# Changing a nanobody against a Thalassotalea ANTAR domain-containing protein

The target, an ANTAR domain-containing protein from Thalassotalea: MNKQPIATIRYGIVYQAPIFAQKISNLLSVSQFSLVAKWSLDDIEPEIIDQPIELLIFCVERVDKSLFQRLNQLTILKQFAIVVFAKSSSQCEASRLASIGVNGYVEGPLPEHRIISILESALGRFRLLSKLQKDLTKTKQKLSSVKVVEQAKLSLMRAKQLNENDAYQLIRKTAMDNSQKIEDVAKNIVALEQLINQSH

The starting nanobody: EVQLAESGGGLVEPGGSLRLSCAASGRINSQYVMGWGRQAPGKQRELVATIFGVEIIWYVDSVKGRFTISRDNAKNTVYLQMNSLKPEDTAVYYCNAVKLHGGKISKISWGQGTQVTVSS

Predicted complex (target, then binder):
Amino acid sequence: MNKQPIATIRYGIVYQAPIFAQKISNLLSVSQFSLVAKWSLDDIEPEIIDQPIELLIFCVERVDKSLFQRLNQLTILKQFAIVVFAKSSSQCEASRLASIGVNGYVEGPLPEHRIISILESALGRFRLLSKLQKDLTKTKQKLSSVKVVEQAKLSLMRAKQLNENDAYQLIRKTAMDNSQKIEDVAKNIVALEQLINQSH
Amino acid sequence: EVQLAESGGGLVEPGGSLRLSCAASGRINSQYVMGWGRQAPGKQRELVATIFGVEIIWYVDSVKGRFTISRDNAKNTVYLQMNSLKPEDTAVYYCNAVKLHGGKISKISWGQGTQVTVSS
């Protein structure tokens, strides 16, 4: 038996037809999903971004151009997973919606026996993309830091006739002694060399 | 704001030695690069030596091997040991403090200066 606690997933619904929204919330009422709020499609202005939700569900007749633009504005925020349930086929839009960051799109009758798995998959995809973007940003920051540290090492190697390892250890020691980041010490070394060279 | 006071200048014959001291009235911290500059009569002030932390040191070529800069943060003091002095080292010597943050200079402070004269 699985005895682990079930994490609550907070969600909102944006609807065109209230009955459709009620059906979804009823299906989720005995699950780990917790409804925070519902909004009519016409009234989803700014309060939606202030809500503590991880998942936003759209229940609509179809995805038209106006709704597509609205979805794109929401996905740019990268705040929550977005899943769209559309009653009617509205032109093979699944790949376009995925390309703007919609995490799930389902056409036709509400797939009641699959709704929880559909939402869990969409949330999983959103979380994976969020993690990959965070890791990419962190890697880019490390590359920038490596570049300035290399510049500082070269400066010390010229000025003090140190090998590369000894230059790096001096930067590390100075950073520890000064309670500074290695990158900040490196930036200061590069700036100081420029100042000294300009005094010739 | 840091205020700097130099001492230890004087008259010395060629080949002699002097030790300059620079007392800081404010706490010099890890973001300060300390140093010495000099200004000979009729010339512009030039940087002579700088020290960042305890061990990251630069010298102008004309003094390499003869001058040694050091720093005692507990005493809030910077030193310049000058050996093998030459007549061309005759100048007013100034202590300086350069405040750096993230590779940007935010402030440069200079002392009042101390006269060093090297003559036979």
């Amino acid at each position: 038996m699985n005895k682990q606690p079930i994490a609550t997933i907070r969600y909102g619904i944006v609807y065109q037809a209230p009955i459709f929204a009620q059906k979804i919330s009823n299906l989720l009422s005995v699950s780990q999903f917790s409804l925070v709020a519902k909004w009519s499609l016409d009234d989803i202005e700014p309060e939606i971004i202030d809500q503590p939700i991880e998942l936003l569900i759209f229940c609509v007749e179809r995805v038209d151009k106006s709704l597509f633009q609205r979805l794109n504005q929401l996905t740019i925020l990268k705040q929550f997973a977005i899943v769209v349930f559309a009653k009617s086929s509205s032109q093979c839009e699944a790949s376009r919606l995925a390309s703007i960051g919609v995490n799930g799109y389902v056409e036709g009758p509400l797939p009641e026996h699959r709704i929880i798995s559909i939402l869990e998959s969409a949330l999983g995809r959103f979380r994976l993309l969020s993690k990959l973007q965070k890791d990419l940003t962190k890697t880019k920051q490390k590359l920038s830091s490596v570049k300035v540290v290399e510049q500082a090492k070269l400066s010390l190697m010229r000025a003090k006739q140190l090998n590369e390892n000894d230059a790096y250890q001096l930067i590390r020691k100075t950073a520890m002694d000064n309670s500074q980041k290695i990158e900040d010490v490196a930036k200061n070394i590069v700036a100081l060399e420029q100042l000294i060279n300009q005094s010739h | 704001e840091v205020q700097l006071a130099e001492s230890g200048g004087g008259l010395v014959e060629p080949g002699g030695s002097l030790r300059l001291s620079c007392a800081a009235s404010g706490r010099i911290n890890s973001q300060y690069v300390m140093g010495w500059g000099r200004q000979a009569p009729g010339k512009q002030r030039e940087l002579v030596a700088t020290i960042f932390g305890v061990e990251i040191i630069w010298y102008v070529d004309s003094v390499k091997g003869r001058f040694t800069i050091s720093r005692d943060n507990a005493k809030n003091t910077v030193y310049l040991q000058m050996n093998s002095l030459k007549p061309e080292d005759t100048a007013v010597y100034y202590c300086n403090a350069v405040k750096l943050h993230g590779g940007k200079i935010s402030k440069i402070s200079w002392g009042q200066g101390t006269q060093v004269t090297v003559s036979s």

Residues are numbered sequentially along each chain, not by an antibody scheme. All structures and binding outcomes here were computed, and none was measured.

The site was a mostly helical stretch near the target's C-terminus. In the nanobody's second binding loop, CDR2, Phe52, Ile56 and Trp58 covered a hydrophobic surface that included target Leu156, Ile189, Leu192 and Ile196. CDR1 reached target Asn178, CDR3 met target Asn188 and Leu195, and framework Leu47 rested against target Ser199. Every change below was made in the nanobody, on the best design at that point, called the incumbent.

## Leu100Tyr + Ile105Ser

Predicted affinity decreased with Leu100Tyr + Ile105Ser, and the starting design remained the incumbent. In CDR3, tyrosine kept leucine's contact with target Asn188 and added Leu192, but the small, polar serine lost isoleucine's hold on target Leu195. Binder Ser30 also lost its hydrogen bond to the backbone of target Asn178. These losses may have outweighed the gain.

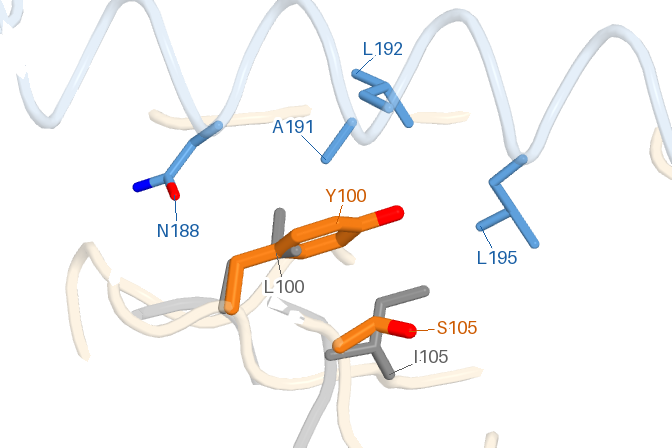
Leu100Tyr + Ile105Ser near target Asn188, Leu192 and Leu195, with old side chains gray, new ones orange and target residues blue. In every panel, a dashed line is a polar contact in that particular model; the description keeps to bonds found in a majority of the models.

## Trp58Phe + Gly103Thr

Trp58Phe + Gly103Thr increased predicted affinity and became the incumbent. Phenylalanine retained tryptophan's contacts with target Ile189, Leu192 and Ile196 and added Ser155, Ala159 and Glu193, suggesting that the smaller ring settled better between the helices. In CDR3, threonine touched target Lys187 but gave up glycine's backbone hydrogen bond to Asn188. The backbone of binder Leu47 gained a hydrogen bond to target Ser199.

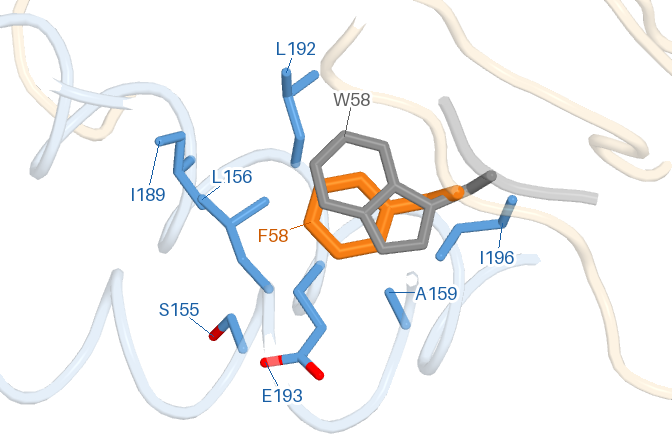
Trp58Phe among target Ser155, Ala159, Ile189, Leu192, Glu193 and Ile196.

## Ser30Lys + Leu100Ile

Ser30Lys + Leu100Ile left predicted affinity about the same and was not kept. In CDR1, serine's hydrogen bond to target Asn178 gave way to one between lysine and the backbone of Asp177, although lysine still touched Asn178. Isoleucine added target Ala191 and Leu192 to the existing Asn188 contact, without evident net benefit.

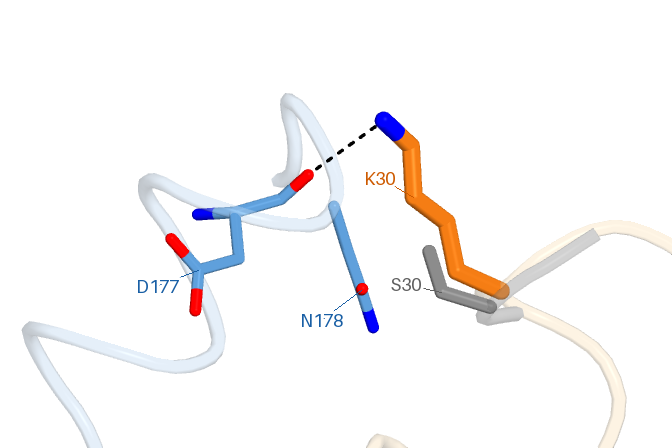
Ser30Lys beside target Asp177 and Asn178.

## Ile57Met + Phe58Ile

With Ile57Met + Phe58Ile, predicted affinity decreased, so the incumbent stayed. Either side chain at CDR2 position 57 only grazed target Ala159 and Lys160. Isoleucine at 58 kept target Leu192, Glu193 and Ile196 but lost Ser155, Ala159 and Ile189, making the missing ring the likelier cause.

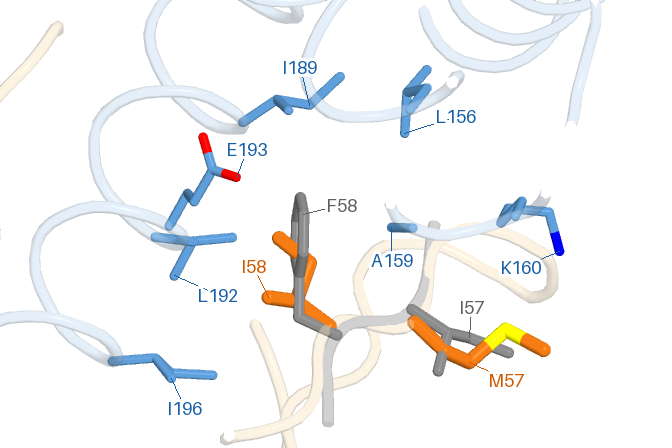
Ile57Met + Phe58Ile near target Ala159, Lys160, Ile189, Leu192 and Ile196.

## Ser30Phe + Phe58Val

The Ser30Phe + Phe58Val mutant showed a large decrease in predicted affinity and was discarded. Phe30 lay against target Asn178 and hydrogen-bonded to it through the backbone, while Val58 reached only target Ile196. Valine was probably too short to span the helices. Binder Leu47 lost its hydrogen bond to target Ser199, and a new salt bridge from binder Glu55 to target Lys173 did not compensate.

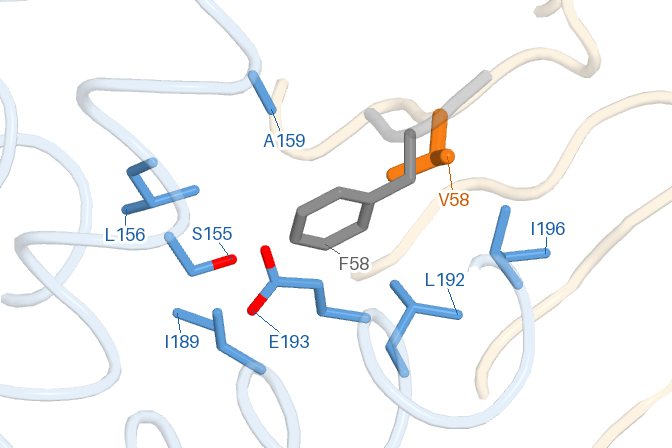
Phe58Val among target Ser155, Ala159, Ile189, Leu192 and Ile196.

## Ser30Lys + Val33Pro

Predicted affinity increased with Ser30Lys + Val33Pro, and both CDR1 changes were carried forward. Lysine again exchanged the hydrogen bond to target Asn178 for one to the Asp177 backbone. Proline touched target Leu192, as valine had. Elsewhere, binder Glu46 met target His200, binder Leu47 met target Ile196, and binder Glu55 formed the salt bridge with target Lys173. Proline restricts the backbone and may have steadied the loop, although neither change was tested alone.

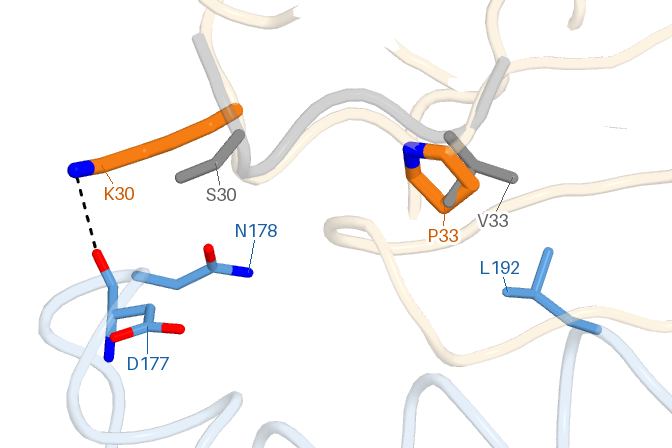
Ser30Lys + Val33Pro with target Asp177, Asn178 and Leu192.

## Pro33Leu + Tyr59Asp

Pro33Leu + Tyr59Asp decreased predicted affinity sharply, leaving the incumbent in place. Leucine kept target Leu192 and added Asn188, while CDR2 position 59 scarcely reached target Ile196 before or after. Despite some new contacts elsewhere, binder Gln31 lost its hydrogen bond to target Asn178 and its contact with Gln180, and binder Leu47 lost its bond to target Ser199. The bulkier leucine, the new charge or both may have shifted the fit.

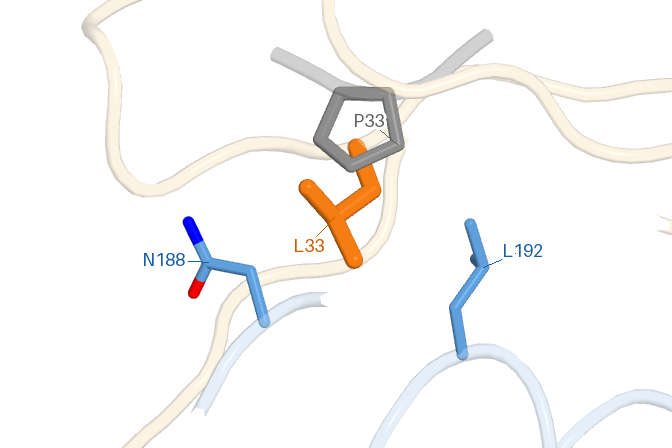
Pro33Leu beside target Asn188 and Leu192.

## Gln31Leu + Phe52Arg

A large decrease in predicted affinity followed Gln31Leu + Phe52Arg, and neither change was kept. In the incumbent, Gln31 hydrogen-bonded to the backbone of target Asn178, and Phe52 covered target Thr174, Val185, Asn188, Ile189 and Leu192. The mutant could not be placed reliably, so its contacts were unknown. Leucine's side chain cannot form that bond, however, and burying arginine's charge on a largely nonpolar patch would probably be costly.

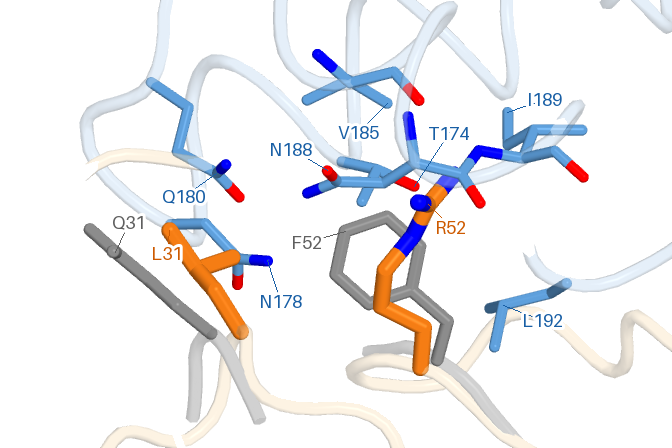
Gln31Leu + Phe52Arg laid onto the incumbent's pose, near target Thr174, Asn178, Gln180, Val185 and Ile189.

## Pro33Ala + Val98Leu

Predicted affinity held roughly steady with Pro33Ala + Val98Leu, so the incumbent stood. Alanine preserved the contact with target Leu192, and leucine in CDR3 preserved that with target Leu195. New backbone hydrogen bonds from binder Lys30 and Gly102 may have offset the loss of the Glu55 salt bridge and some Phe52 packing.

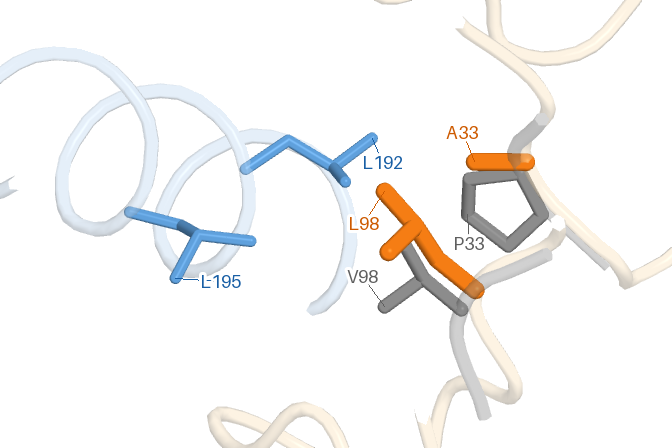
Pro33Ala + Val98Leu with target Leu192 and Leu195.

## Phe52Gly + Leu100Trp

Phe52Gly + Leu100Trp greatly decreased predicted affinity and was set aside. Lacking a side chain, glycine merely brushed target Leu192 and vacated the rest of phenylalanine's patch. Tryptophan added target Ala191 to leucine's Asn188 and Leu192 contacts, apparently too little to make up for it. The binder's Glu55 salt bridge also disappeared.

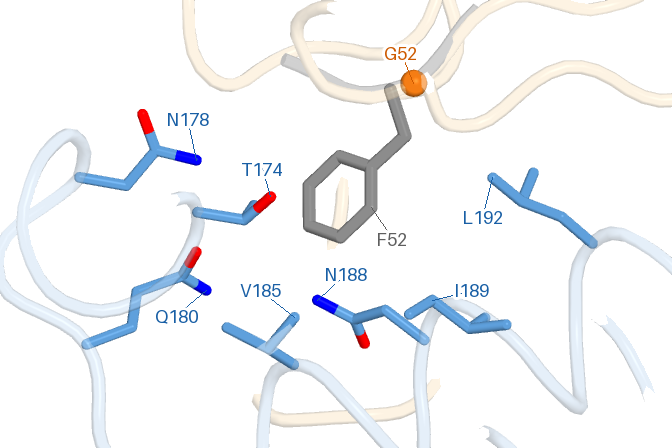
Phe52Gly among target Thr174, Val185, Asn188, Ile189 and Leu192.

## Phe52Pro + Tyr59Thr

For Phe52Pro + Tyr59Thr, predicted affinity decreased steeply, and the incumbent was retained. Proline kept target Asn188, Ile189 and Leu192 and gained a backbone hydrogen bond to Asn188, but lost Thr174 and Val185. Position 59 remained marginal. Binder Glu55 lost its backbone bond to target Lys160 and approached the like-charged target Asp177, suggesting that CDR2 had been displaced.

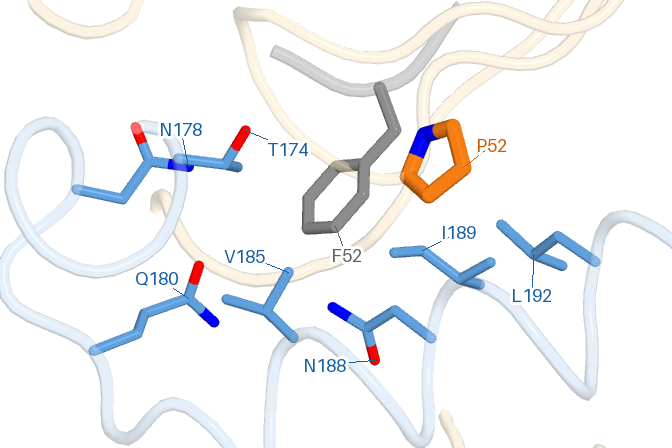
Phe52Pro among target Thr174, Val185, Asn188, Ile189 and Leu192.

## Lys30Asn + Ile108Leu

Lys30Asn + Ile108Leu made little difference to predicted affinity and was not adopted. Asparagine bonded through its backbone to target Asn178, replacing lysine's bond to Asp177. In CDR3, leucine lost isoleucine's contact with target Leu195, which therefore seemed dispensable.

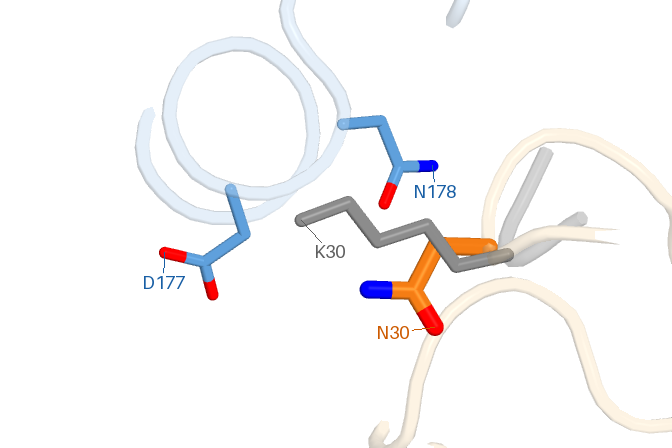
Lys30Asn beside target Asp177 and Asn178.

## Gln31Glu + Ile108Thr

Predicted affinity was essentially unchanged by Gln31Glu + Ile108Thr, and the incumbent continued. Glutamate still touched target Gln180 but lost the hydrogen bond and packing at Asn178. Threonine made no lasting contact where isoleucine had met target Leu195. Both positions appeared to tolerate some variation.

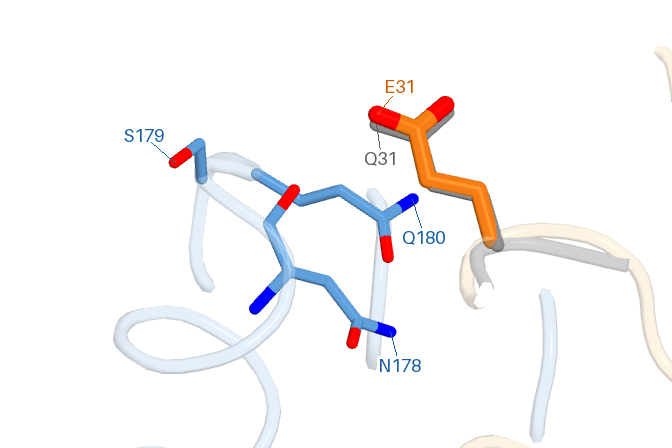
Gln31Glu near target Asn178, Ser179 and Gln180.

## Phe52Trp + Glu55Lys

Phe52Trp + Glu55Lys brought a decrease in predicted affinity and was dropped. Tryptophan touched the same target residues as phenylalanine. Lysine at CDR2 position 55 kept target Leu170 but lost the backbone hydrogen bond to Lys160 and the salt bridge with Lys173. Placing a positive charge near these lysines was a plausible cause, though the larger ring could have contributed.

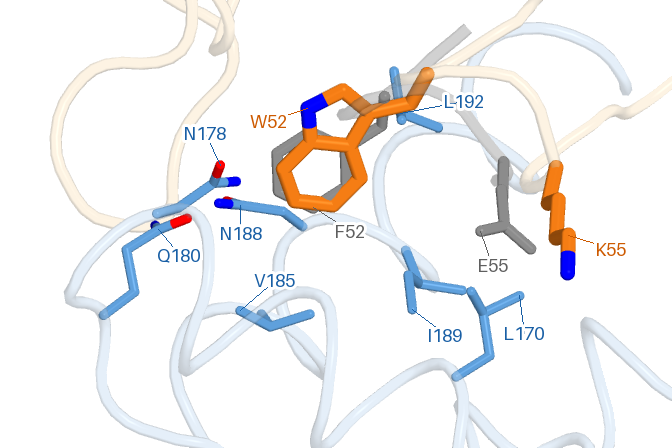
Phe52Trp + Glu55Lys near target Leu170, Val185, Asn188, Ile189 and Leu192.

## Leu100Ile + Thr103Gly

With Leu100Ile + Thr103Gly, predicted affinity increased, and the mutant became the incumbent. Restoring glycine gave up the contact with target Lys187 and recovered the backbone hydrogen bond to Asn188, perhaps because glycine permits backbone angles that threonine disfavors. Isoleucine kept target Asn188 but lost Leu192. A well-placed hydrogen bond may have mattered more than the lost packing.

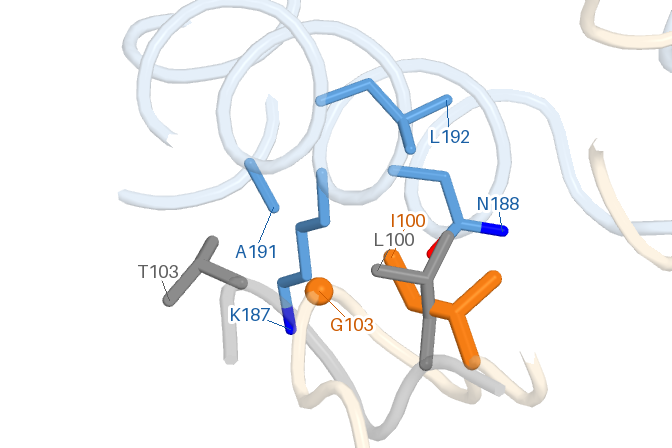
Leu100Ile + Thr103Gly with target Lys187, Asn188, Ala191 and Leu192.

## Pro33Leu + Ile108Gln

Pro33Leu + Ile108Gln decreased predicted affinity and was not kept. Leucine still met target Leu192, while glutamine only skimmed target Leu195. Binder Phe52 lost target Ile189 and Leu192, and binder Leu47 lost its packing against target Ser199. Because earlier mutants had tolerated changes at 108, crowding by Leu33 seemed the likelier explanation.

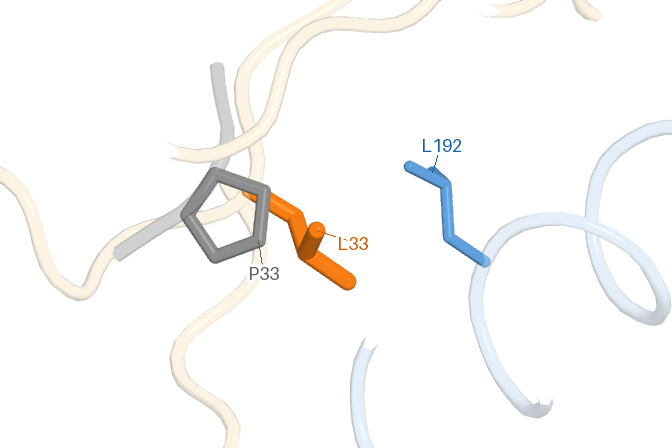
Pro33Leu beside target Leu192.

## The final design: Ser30Lys + Val33Pro + Trp58Phe + Leu100Ile

The best design overall: EVQLAESGGGLVEPGGSLRLSCAASGRINKQYPMGWGRQAPGKQRELVATIFGVEIIFYVDSVKGRFTISRDNAKNTVYLQMNSLKPEDTAVYYCNAVKIHGGKISKISWGQGTQVTVSS

It arose from the Leu100Ile + Thr103Gly mutant, which returned position 103 to its starting glycine. Its predicted affinity showed a large increase over the starting nanobody, and its interface was modelled with confidence.

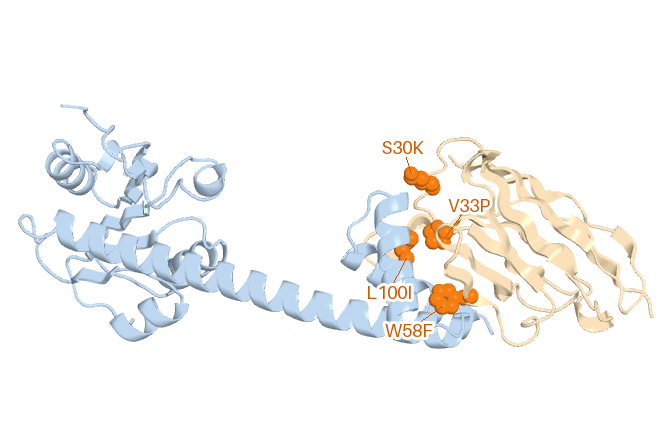
The final complex, with the target pale blue, the binder pale orange and the side chains that differ from the start as orange spheres.

## What this target wants from a binder

The predictions favored a hydrophobic CDR2 core: Phe52 over target Thr174, Val185 and Ile189, Ile56 against target Leu156 and Leu170, and Phe58 spanning from target Ser155 to Ile196. Around it, they favored Glu55 near target Lys173, a compact proline or alanine at 33, and Gly103 bonded to target Asn188 alongside Ile100. Nonpolar Ile105 and Leu47 covered the end of the helix around target Leu195, while binder positions 30, 31 and 108 allowed some variety.

The predictions disfavored mutants that removed the aromatic ring at 52 or 58, reversed the charge at 55, or placed leucine at 33 or serine at 105. Since changes came in pairs, these preferences at single positions remain inferences.